# Fitting an antibody to a PemK-like protein

The site on this PemK-like protein from Actinomycetes poses a problem of mixed chemistry. Acidic and basic side chains lie among nonpolar ones, so a binder must pair charges and cover greasy patches without stranding polar groups away from water.

Target sequence: MSTAEPLAQGSIVWVEFDSRQEQGGRRPAVIVAGDDYLEVVNTRLIVVPVTSVDRGWPSRVEVTGGDLGQPSWAMTEQIRTVSRSRVVDRAGSVDAVTLRQIRTWVRDFLDRAIR

The starting antibody Fv: VH: QVQLVQSGAEVKKPGSSVKVSCKASGGTFRDDNISWVRQAPGQGLEWMGWIFTDSGNTNYAQKFQGRVIITADESSNTAYMELNSLKSEDTAVYYCAKRGYEQLGSSNYIATTDLDIWGQGTMVTVSS VL: DIVLTQTPLSLPVSLGDQASISCRSSQSLLRDFFYNDLHWYLQKPGQSPKLLIYKISNRASGVPDRFSGSGSGTDFTLKISRVEAEDLGVYFCSQYDNSLKYTFGAGTKLELK

Backbone model:
């Protein structure tokens, strides 16, 4: 029987992204929505997708923690909402360092003017 | 519990099209994944495609690409599968099926990706 | 597409026998980042398929504990510890892959000797 641990900010989930995209398919993602959002909005999640390709961009935060089993980077510049019905698995949670870095990048993208 | 009720049997001529309906009762198709699977007489199961009802996004098996169109109408809780350019080998029972989910607390769930709830099937016979 | 090969295609049994059905995939279902799901269905004569086991080893609601699933990679097995009359029918394995497509095995008919 699956554990009853609810999804939370920092949870790693496997998501079915839009198959019409060239790179559509099942991909990991990190939940960045906070607890208040998750409690109130029961049909959507706010996530950043995860890639196994290291491009070296500062906005691509290396994932530490969780159960992905290979080097991975959270693509903070590709934040999006997804339906909860597209979540097909989970792989633990990122650790606190990774979560803080992801949150910082997302906030910076929203708060800072183009430099 | 959601139940899936499909439209009745059809007899079709080669070259024509068929559109089979699949209606949810006891629930809705608001945010679901619905597959269509067929079974020729005495044969195995063959997946044709699915639709996400929230967006209308579809994915089709390569064999049916270009001949099958899967749609959904949320207002009537009905999904449809249309198969064009029918041939005798398209004679089969056509099923709709709803993806399974596992509850993770009061408001969370994860898709288990199995086909959990099946319609009763619709026999489509293609004969000259 | 991932091909699932079921063996045997026909499995004659006596009631009370242990039965074992194999499903082999053409590619590992544990590739890269991704995790492909393997499921089992039973179709009794004249009925729609019914989910038996999801994600390799989880019994669906109402499925007796005489059914068990196991396997990994390319090799998967469904076992029935003591076959009962209600277990007769055709068993299908199915997978869902990273291209978001299902495939089914050809089926194994469990039937009386």
């Amino acid at each position: 029987m699956s554990t009853a641990e609810p999804l939370a900010q920092g949870s790693i989930v496997w998501v079915e992204f839009d198959s019409r995209q060239e790179q559509g398919g099942r991909r990991p993602a990190v939940i960045v929505a906070g607890d208040d959002y998750l409690e109130v909005v029961n049909t959507r999640l706010i996530v950043v997708p995860v890639t196994s390709v290291d491009r070296g961009w500062p906005s691509r935060v290396e994932v530490t923690g969780g159960d992905l089993g290979q080097p991975s980077w959270a693509m903070t510049e590709q934040i999006r909402t997804v339906s909860r019905s597209r979540v097909v698995d989970r792989a633990g949670s990122v650790d606190a360092v990774t979560l803080r870095q992801i949150r910082t990048w997302v906030r910076d993208f929203l708060d800072r003017a183009i430099r | 519990q959601v139940q899936l009720v499909q439209s009745g049997a059809e007899v079709k001529k080669p070259g024509s099209s068929v559109k089979v309906s699949c209606k949810a009762s006891g629930g809705t198709f608001r945010d679901d994944n619905i597959s269509w699977v067929r079974q020729a007489p005495g044969q195995g199961l063959e997946w044709m495609g699915w639709i996400f009802t929230d967006s209308g996004n579809t994915n089709y098996a390569q064999k049916f690409q270009g001949r099958v169109i899967i749609t959904a109408d949320e207002s009537s809780n009905t999904a449809y599968m249309e198969l064009n350019s029918l041939k005798s080998e398209d004679t089969a029972v056509y099923y709709c099926a709803k993806r399974g989910y596992e509850q993770l607390g009061s408001s969370n769930y994860i898709a288990t990706t199995d086909l959990d709830i099946w319609g009763q099937g619709t026999m489509v016979t293609v004969s000259s | 597409d991932i091909v699932l090969t079921q063996t045997p295609l026909s499995l004659p049994v006596s009631l009370g026998d242990q039965a074992s059905i194999s499903c082999r995939s053409s590619q590992s279902l544990l590739r890269d980042f991704f995790y492909n799901d393997l499921h089992w269905y039973l179709q009794k004569p004249g009925q729609s398929p019914k989910l038996l086991i999801y994600k390799i080893s989880n019994r669906a609601s109402g499925v007796p504990d005489r059914f068990s699933g196991s396997g990994s990679g390319t090799d998967f097995t469904l076992k029935i510890s003591r076959v009962e009359a209600e277990d007769l029918g055709v068993y299908f394995c199915s997978q869902y892959d990273n291209s978001l497509k299902y495939t089914f095995g050809a089926g194994t008919k469990l039937e009386l000797k």

All structures and outcomes here are computed rather than measured, with each variant judged by how a model rates its predicted interface. Numbering runs sequentially along each chain, not by an antibody convention. Binder residues are labelled heavy or light, and all others are the target's. Each variant is built on, and compared with, the incumbent, the best design so far.

## The heavy CDR-H3 loop and its neighbours

Heavy Ser107Arg lengthens a residue that only grazes target Leu38, Asn42 and Arg84. The variant ranks about level, and the incumbent stays. The arginine lies against Glu39 and hydrogen-bonds to its backbone, but heavy Phe52 leaves Glu16 and heavy Asp54 loses its salt bridge to Arg86. Gains and losses may cancel.

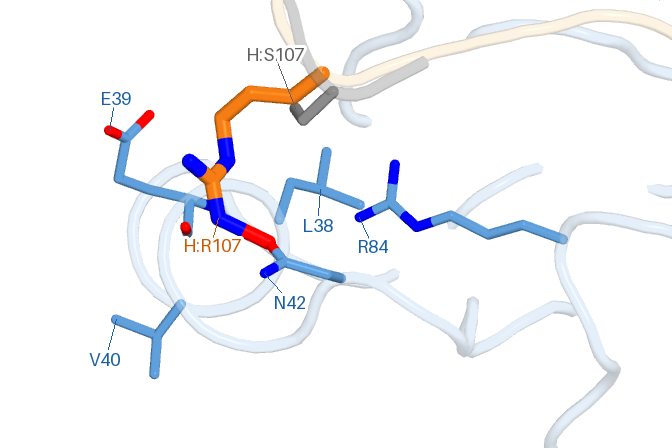
Heavy Ser107Arg near Leu38, Glu39 and Arg84, with the old side chain gray, the new one orange and target residues blue. The close-ups each come from a single predicted structure, whose polar contacts are dashed; the discussion ignores those that don't recur across predictions.

The next variant combines heavy Arg99Leu and Asn108Asp with light Lys55Arg and Tyr96Ser. Heavy Arg99 and light Tyr96 both hold target Glu16, heavy Asn108 touches Leu7 and bonds to Arg84, and light Lys55 bonds to the Val88 backbone. The predicted effect is strongly negative, and the model cannot place the antibody reliably. Removing both polar partners of Glu16 is a plausible cause.

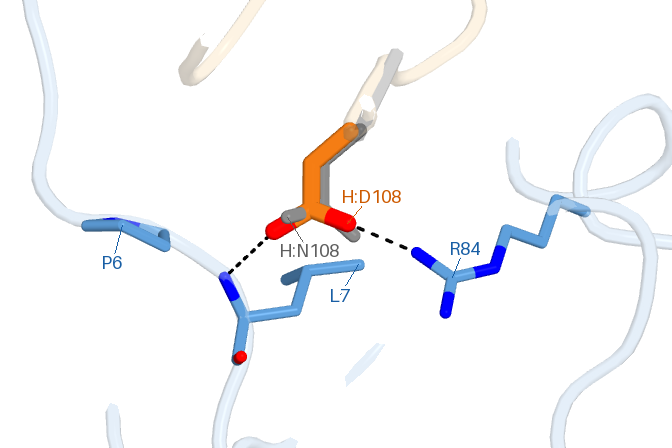
Heavy Asn108Asp beside target Pro6, Leu7 and Arg84.

## CDR-H2 and the light-chain contacts

Heavy Asp54Glu extends the acid paired with target Arg86. With it come light Lys55Ala, at the bond to Val88, and light Asn98Asp, which brushes Gly25 and Arg26. This variant ranks far worse and has no dependable binding geometry. Even with the heavy-chain charge conserved, the contacts leave the cause open.

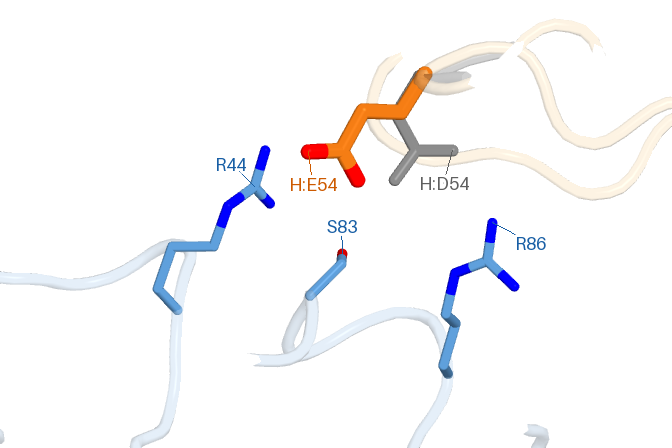
Heavy Asp54Glu near target Arg44, Ser83 and Arg86, with the variant laid onto the earlier design's pose.

Heavy Phe52Asp and Tyr101Ser remove rings that rest on target Glu16 and Arg86, and on Ser85, respectively. Light Asn98Ser shortens the residue near Arg26. By the model, this combination is much less likely to bind, and its placement is uncertain. Small polar groups probably cannot replace the lost aromatic surface.

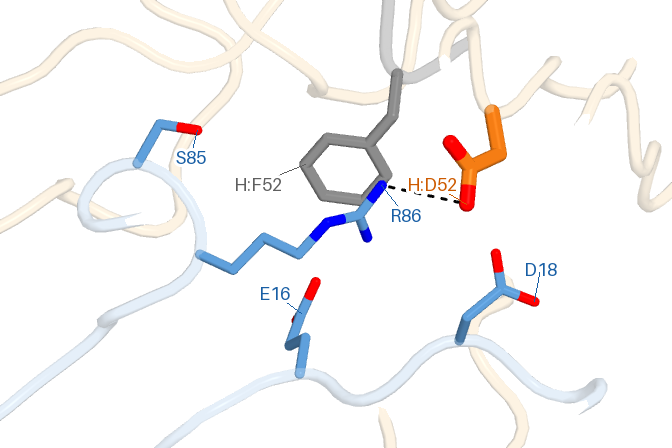
Heavy Phe52Asp among target Glu16, Asp18, Ser85 and Arg86.

Heavy Arg99Ile and Tyr101Met alter the partners of target Glu16 and Ser85, while light Phe34Tyr adds a hydroxyl to a ring touching Trp14 and Arg26. The ranking is far worse, with no trustworthy complex. Isoleucine cannot balance the charge of Glu16, though the other substitutions may also contribute.

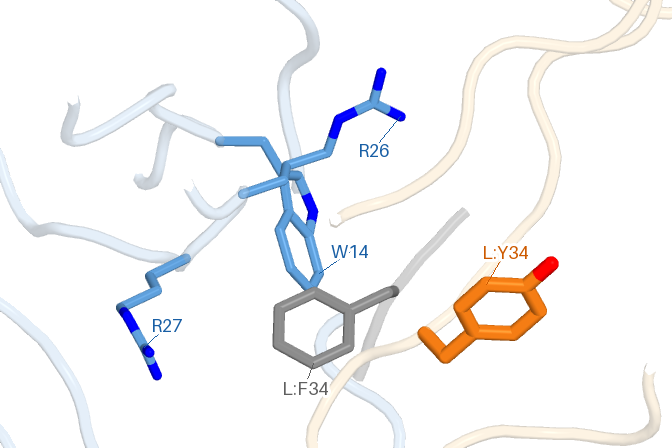
Light Phe34Tyr beside target Trp14, Arg26 and Arg27.

Heavy Asp54Lys, on its own, reverses the charge that pairs with target Arg86. The predicted effect is positive, and this becomes the incumbent. The lysine finds no lasting partner. Light Tyr35 gains contact with Trp14, while heavy Phe52, Tyr101 and Ile110 lose theirs with Glu16, Ser85 and Val88. These shifts do not explain the gain, but they show that a modelled salt bridge can be dispensable.

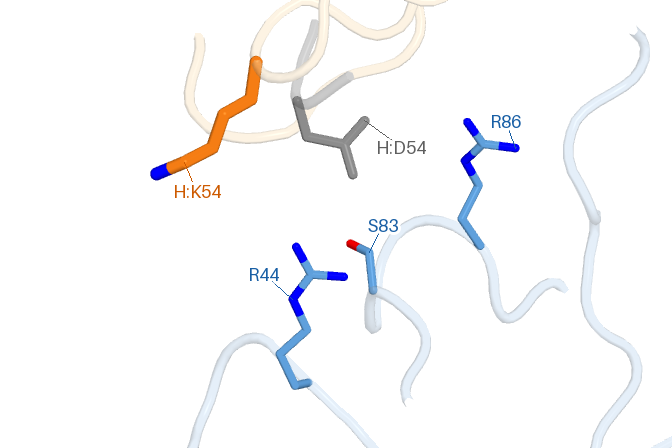
Heavy Asp54Lys near target Arg44, Ser83 and Arg86.

## Around Leu7 and Arg86

Heavy Leu104Glu puts an acid where leucine nestles against target Leu7 and Arg90. The variant ranks far worse, and the model settles on no clear arrangement. Despite the nearby arginine, a carboxylate seems a poor exchange for nonpolar contact in this version of the loop.

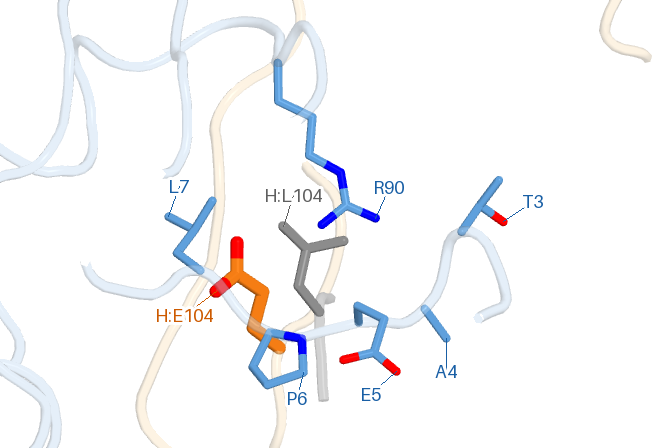
Heavy Leu104Glu near target Pro6, Leu7 and Arg90, with the variant laid onto the earlier design's pose.

Heavy Asn57Asp arrives with light Phe34Gly and Asp97Asn. In the incumbent all these positions make only glancing contact: heavy Asn57 with target Arg20 and Arg86, light Phe34 with Trp14 and Gln70, and light Asp97 with Arg26. The variant is more likely to bind, by the model, and all three substitutions carry forward.

Heavy Asp57 forms a salt bridge with Arg86, despite sitting near the like-charged Asp18. Light Gly34 and Asn97 offer little directly, but light Asn98 gains a hydrogen bond to Arg26. Better pairing of both arginines may explain the gain, though no substitution is isolated.

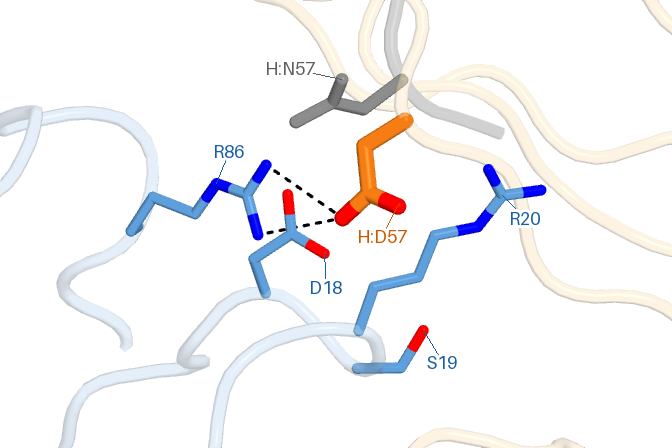
Heavy Asn57Asp among target Asp18, Ser19, Arg20 and Arg86.

Heavy Phe52Ala strips away the ring lying on target Arg86. The predicted effect is large and negative. Alanine makes no sustained contact, and light Phe33 also slips off Val50. An aromatic face suits arginine's flat, charged end, and this lone substitution suggests that the pairing matters.

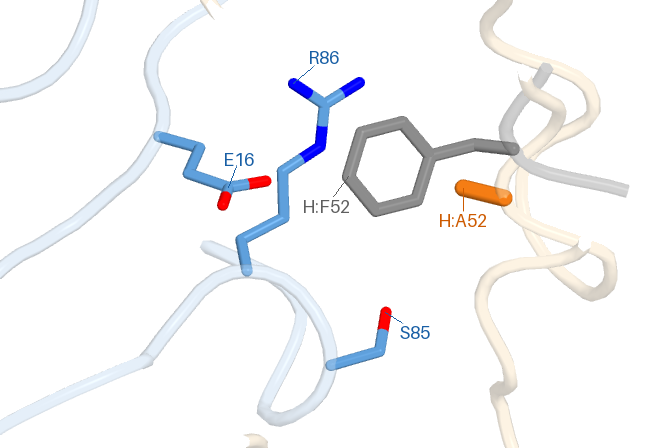
Heavy Phe52Ala near target Glu16, Ser85 and Arg86.

Heavy Phe52Ala returns alongside heavy Asp114Gly, at a position with no regular target partner, and light Tyr35Ile and Asn97Asp. Light Tyr35 touches Trp14, Arg26 and Asp89, hydrogen-bonding to the last, while light Asn97 skims Arg26. The variant ranks worse, though by less than heavy Phe52Ala alone.

Light Ile35 has just a backbone bond to Arg26. Arg86 loses its salt bridge with heavy Asp57 but gains hydrogen bonds from heavy Asp31 and Asn33, which may partly offset the missing ring.

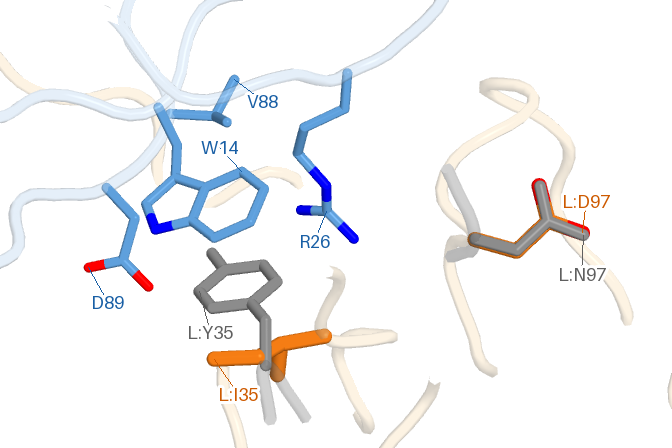
Light Tyr35Ile and Asn97Asp with target Trp14, Arg26, Val88 and Asp89.

## Glu16, Arg26 and the stretch from Ser85 to Val88

Heavy Asp31Gln, Arg99Tyr and Glu102Asp join light Asn98Phe. The original residues, in that order, bond to target Ser85, pair with Glu16, graze Ala4, and bond to both the backbone and side chain of Arg26. The model finds this variant much less likely to bind and gives no firm docking. Several polar contacts are disturbed together, so blame cannot be assigned.

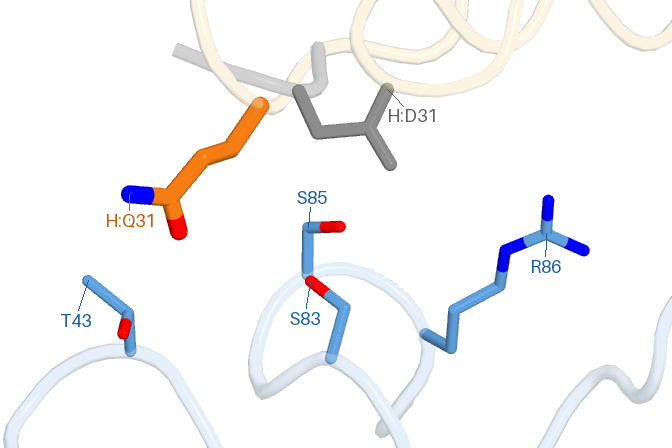
Heavy Asp31Gln near target Ser83, Ser85 and Arg86, with the variant laid onto the earlier design's pose.

Heavy Leu104Ile reshapes the side chain on target Ala4, Leu7 and Arg90. It is accompanied by light Asp32Tyr, on the fringe of Trp14 and Gln70, and light Tyr96His, which replaces a partner of Glu16 and Arg26. The predicted effect is negative.

Heavy Ile104 touches Pro6 and Leu7, and light Tyr32 stays peripheral. Light His96 bonds to Arg26 but not Glu16, and heavy Arg99 also leaves Glu16 for the backbone of Ser85 and Val87. Heavy Ala111 loses its backbone bond to Val87. Abandoning Glu16 is a likely part of the cost.

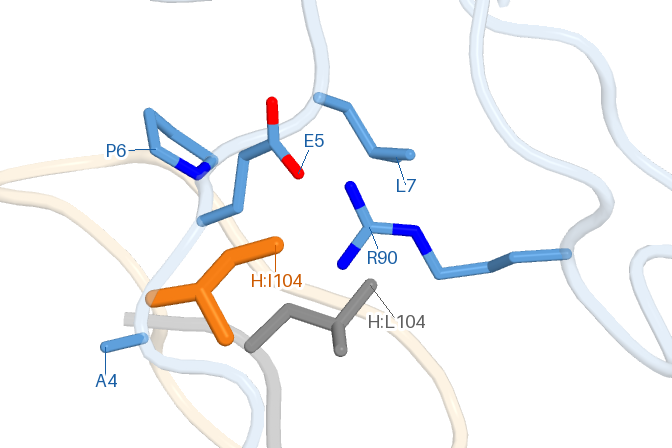
Heavy Leu104Ile beside target Ala4, Pro6, Leu7 and Arg90.

Heavy Asp31Asn, Phe52Gln and Ala111Met change the residues that meet target Ser85, Arg86 and the Val87 backbone. Light Gly34Leu adds bulk where there is no stable contact. This ranks far worse, with no credible placement. The missing ring could suffice, and methionine might also crowd the backbone pairing.

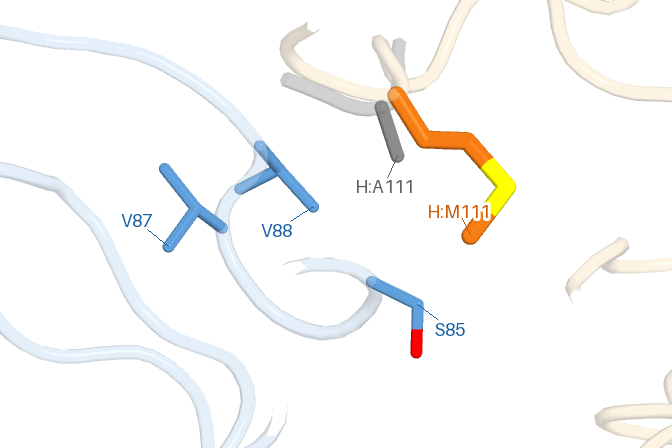
Heavy Ala111Met beside target Ser85, Val87 and Val88.

Heavy Arg99His and Leu104Asp replace the salt bridge to target Glu16 and the nonpolar contact around Leu7. Light Tyr35Ser removes the ring on Trp14, Arg26 and Asp89, while light Leu29Val alters a residue that does not consistently reach the target. The predicted effect is strongly negative, leaving the geometry unresolved. Histidine, shorter and usually neutral, is probably a weak substitute for arginine, but it is only one suspect.

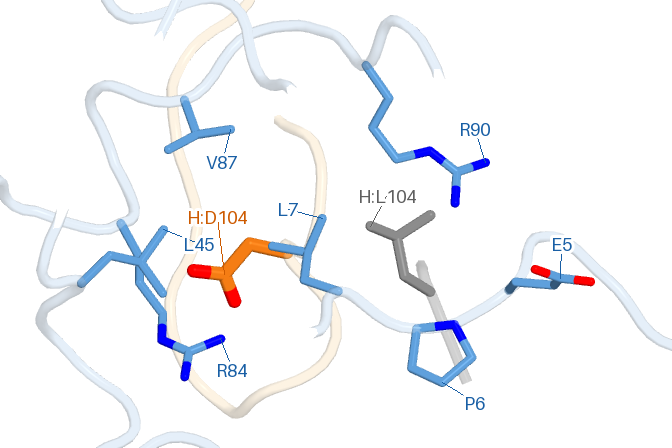
Heavy Leu104Asp near target Leu7, Arg84 and Arg90, with the variant laid onto the earlier design's pose.

## The Asp35–Glu39 helix, the Trp14 patch and CDR-H2

Heavy Leu104Glu and Ser107Arg are now tried together, with heavy Asp114Gln and light Phe33Trp. Heavy Leu104 rests on target Ala4, Leu7 and Arg90, whereas heavy Ser107 and Asp114 have no persistent partners. Light Phe33 covers a broad patch including Trp14, Pro28, Val50, Leu68 and Gln70. The variant ranks better and becomes the incumbent, with all four substitutions.

Heavy Arg107 forms salt bridges with Asp35 and Glu39, lies along Leu38 and bonds to the Leu7 backbone. Heavy Ser106 and Asn108 gain hydrogen bonds nearby, while heavy Glu104 only brushes the target's N-terminus and heavy Gln114 remains unengaged. Light Trp33 covers a narrower patch, from Trp14 and Pro28 to Val50, Thr51 and Ser52.

Alone, on earlier incumbents, heavy Ser107Arg is neutral and heavy Leu104Glu is very costly. Here the loop appears to find a different grip that no longer needs the leucine, although credit belongs to the whole set.

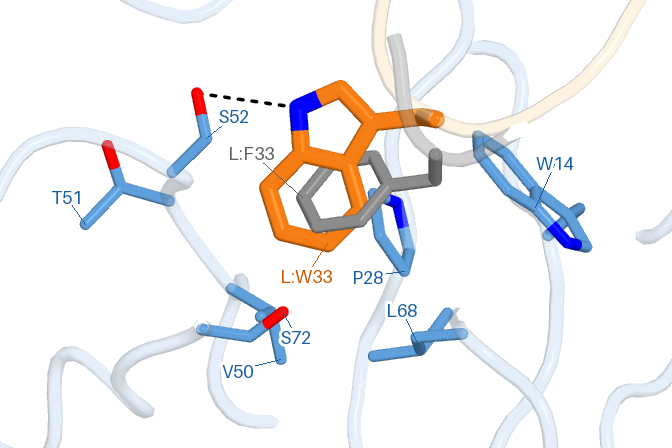
Light Phe33Trp against target Trp14, Pro28, Val50, Thr51 and Ser52.

Heavy Asp31Asn, Phe52Leu and Asp57Leu come with light Asn98Thr. Heavy Asp31 bonds to target Ser85, heavy Phe52 lies on Arg86, heavy Asp57 now pairs with both Arg20 and Arg86, and light Asn98 holds Arg26. By the model, binding becomes much less likely, and no convincing complex emerges. Arg86 is deprived of both its ring and its countercharge, a plausible explanation.

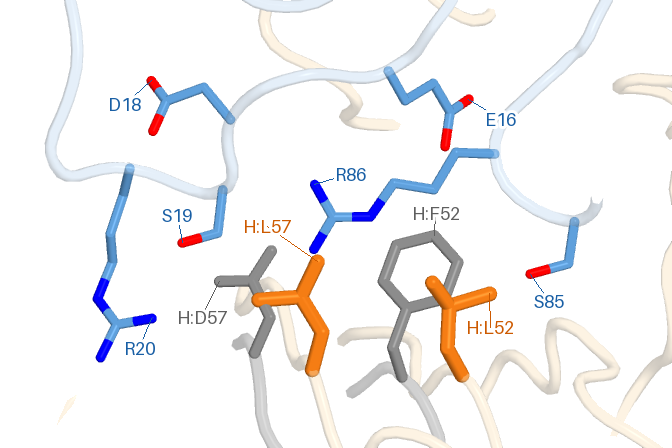
Heavy Asp57Leu and Phe52Leu near target Asp18, Ser19, Arg20 and Arg86.

Heavy Phe52Ile, alone, swaps the ring on target Arg86 for a branched hydrocarbon. It ranks far worse. Isoleucine scarcely reaches Ser85 and Arg86, and heavy Asp57 no longer lies against Arg86. Heavy Ser106 and Arg107 lose bonds to Glu39 and Leu7, despite some added nonpolar contact from heavy Asn108 and Ile110. Hydrophobicity alone seems insufficient here.

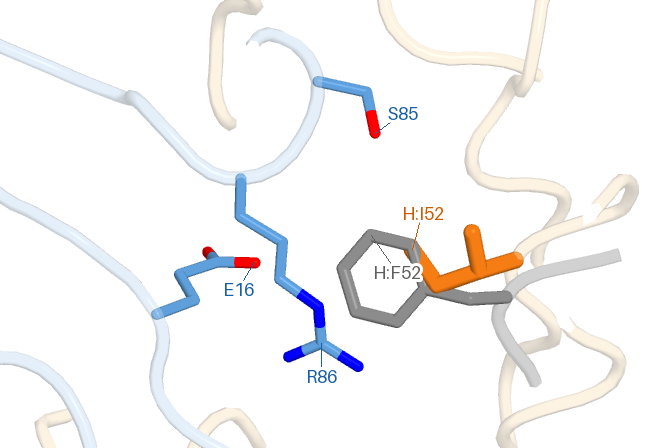
Heavy Phe52Ile near target Glu16, Ser85 and Arg86.

## What this target wants

The best design carries heavy Asp54Lys, Asn57Asp, Leu104Glu, Ser107Arg and Asp114Gln, with light Phe33Trp, Phe34Gly and Asp97Asn. It ranks far better than the start, and its interface is confidently predicted.

Its sequence: VH: QVQLVQSGAEVKKPGSSVKVSCKASGGTFRDDNISWVRQAPGQGLEWMGWIFTKSGDTNYAQKFQGRVIITADESSNTAYMELNSLKSEDTAVYYCAKRGYEQEGSRNYIATTQLDIWGQGTMVTVSS VL: DIVLTQTPLSLPVSLGDQASISCRSSQSLLRDWGYNDLHWYLQKPGQSPKLLIYKISNRASGVPDRFSGSGSGTDFTLKISRVEAEDLGVYFCSQYNNSLKYTFGAGTKLELK

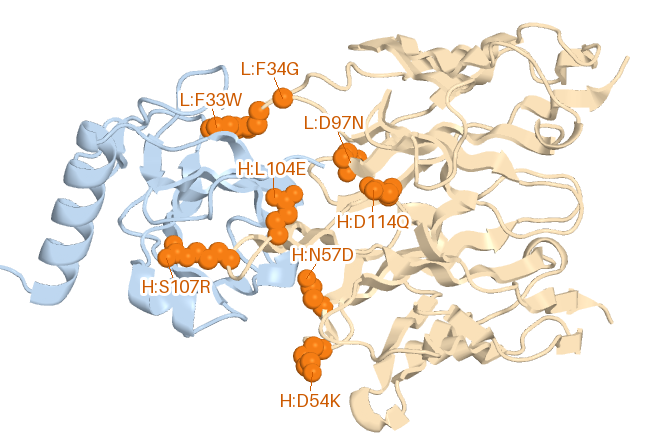
The whole final complex, with the target pale blue, the binder pale orange and side chains that differ from the start as orange spheres.

The predictions favor phenylalanine at heavy 52 against target Arg86, the preference best supported by single substitutions. They also favor well-placed countercharges: heavy Asp57 for Arg20 and Arg86, heavy Arg99 with light Tyr96 for Glu16, and, in the final loop setting, heavy Arg107 for Asp35 and Glu39. Support for these comes from contacts and combined substitutions.

The favored interface also places an aromatic residue at light 33 over Trp14 and Pro28, and light Asp37 and Asn98 on Arg26. Heavy Asp31 bonds to Ser85, the small heavy Ala111 pairs with the Val87 backbone, and heavy Ile110 and Thr113 cover Val88.

The predictions argue against removing the heavy 52 ring, leaving Glu16 unpaired, or making heavy 104 acidic without accompanying changes. They do not require an acid at heavy 54 or a ring at light 34.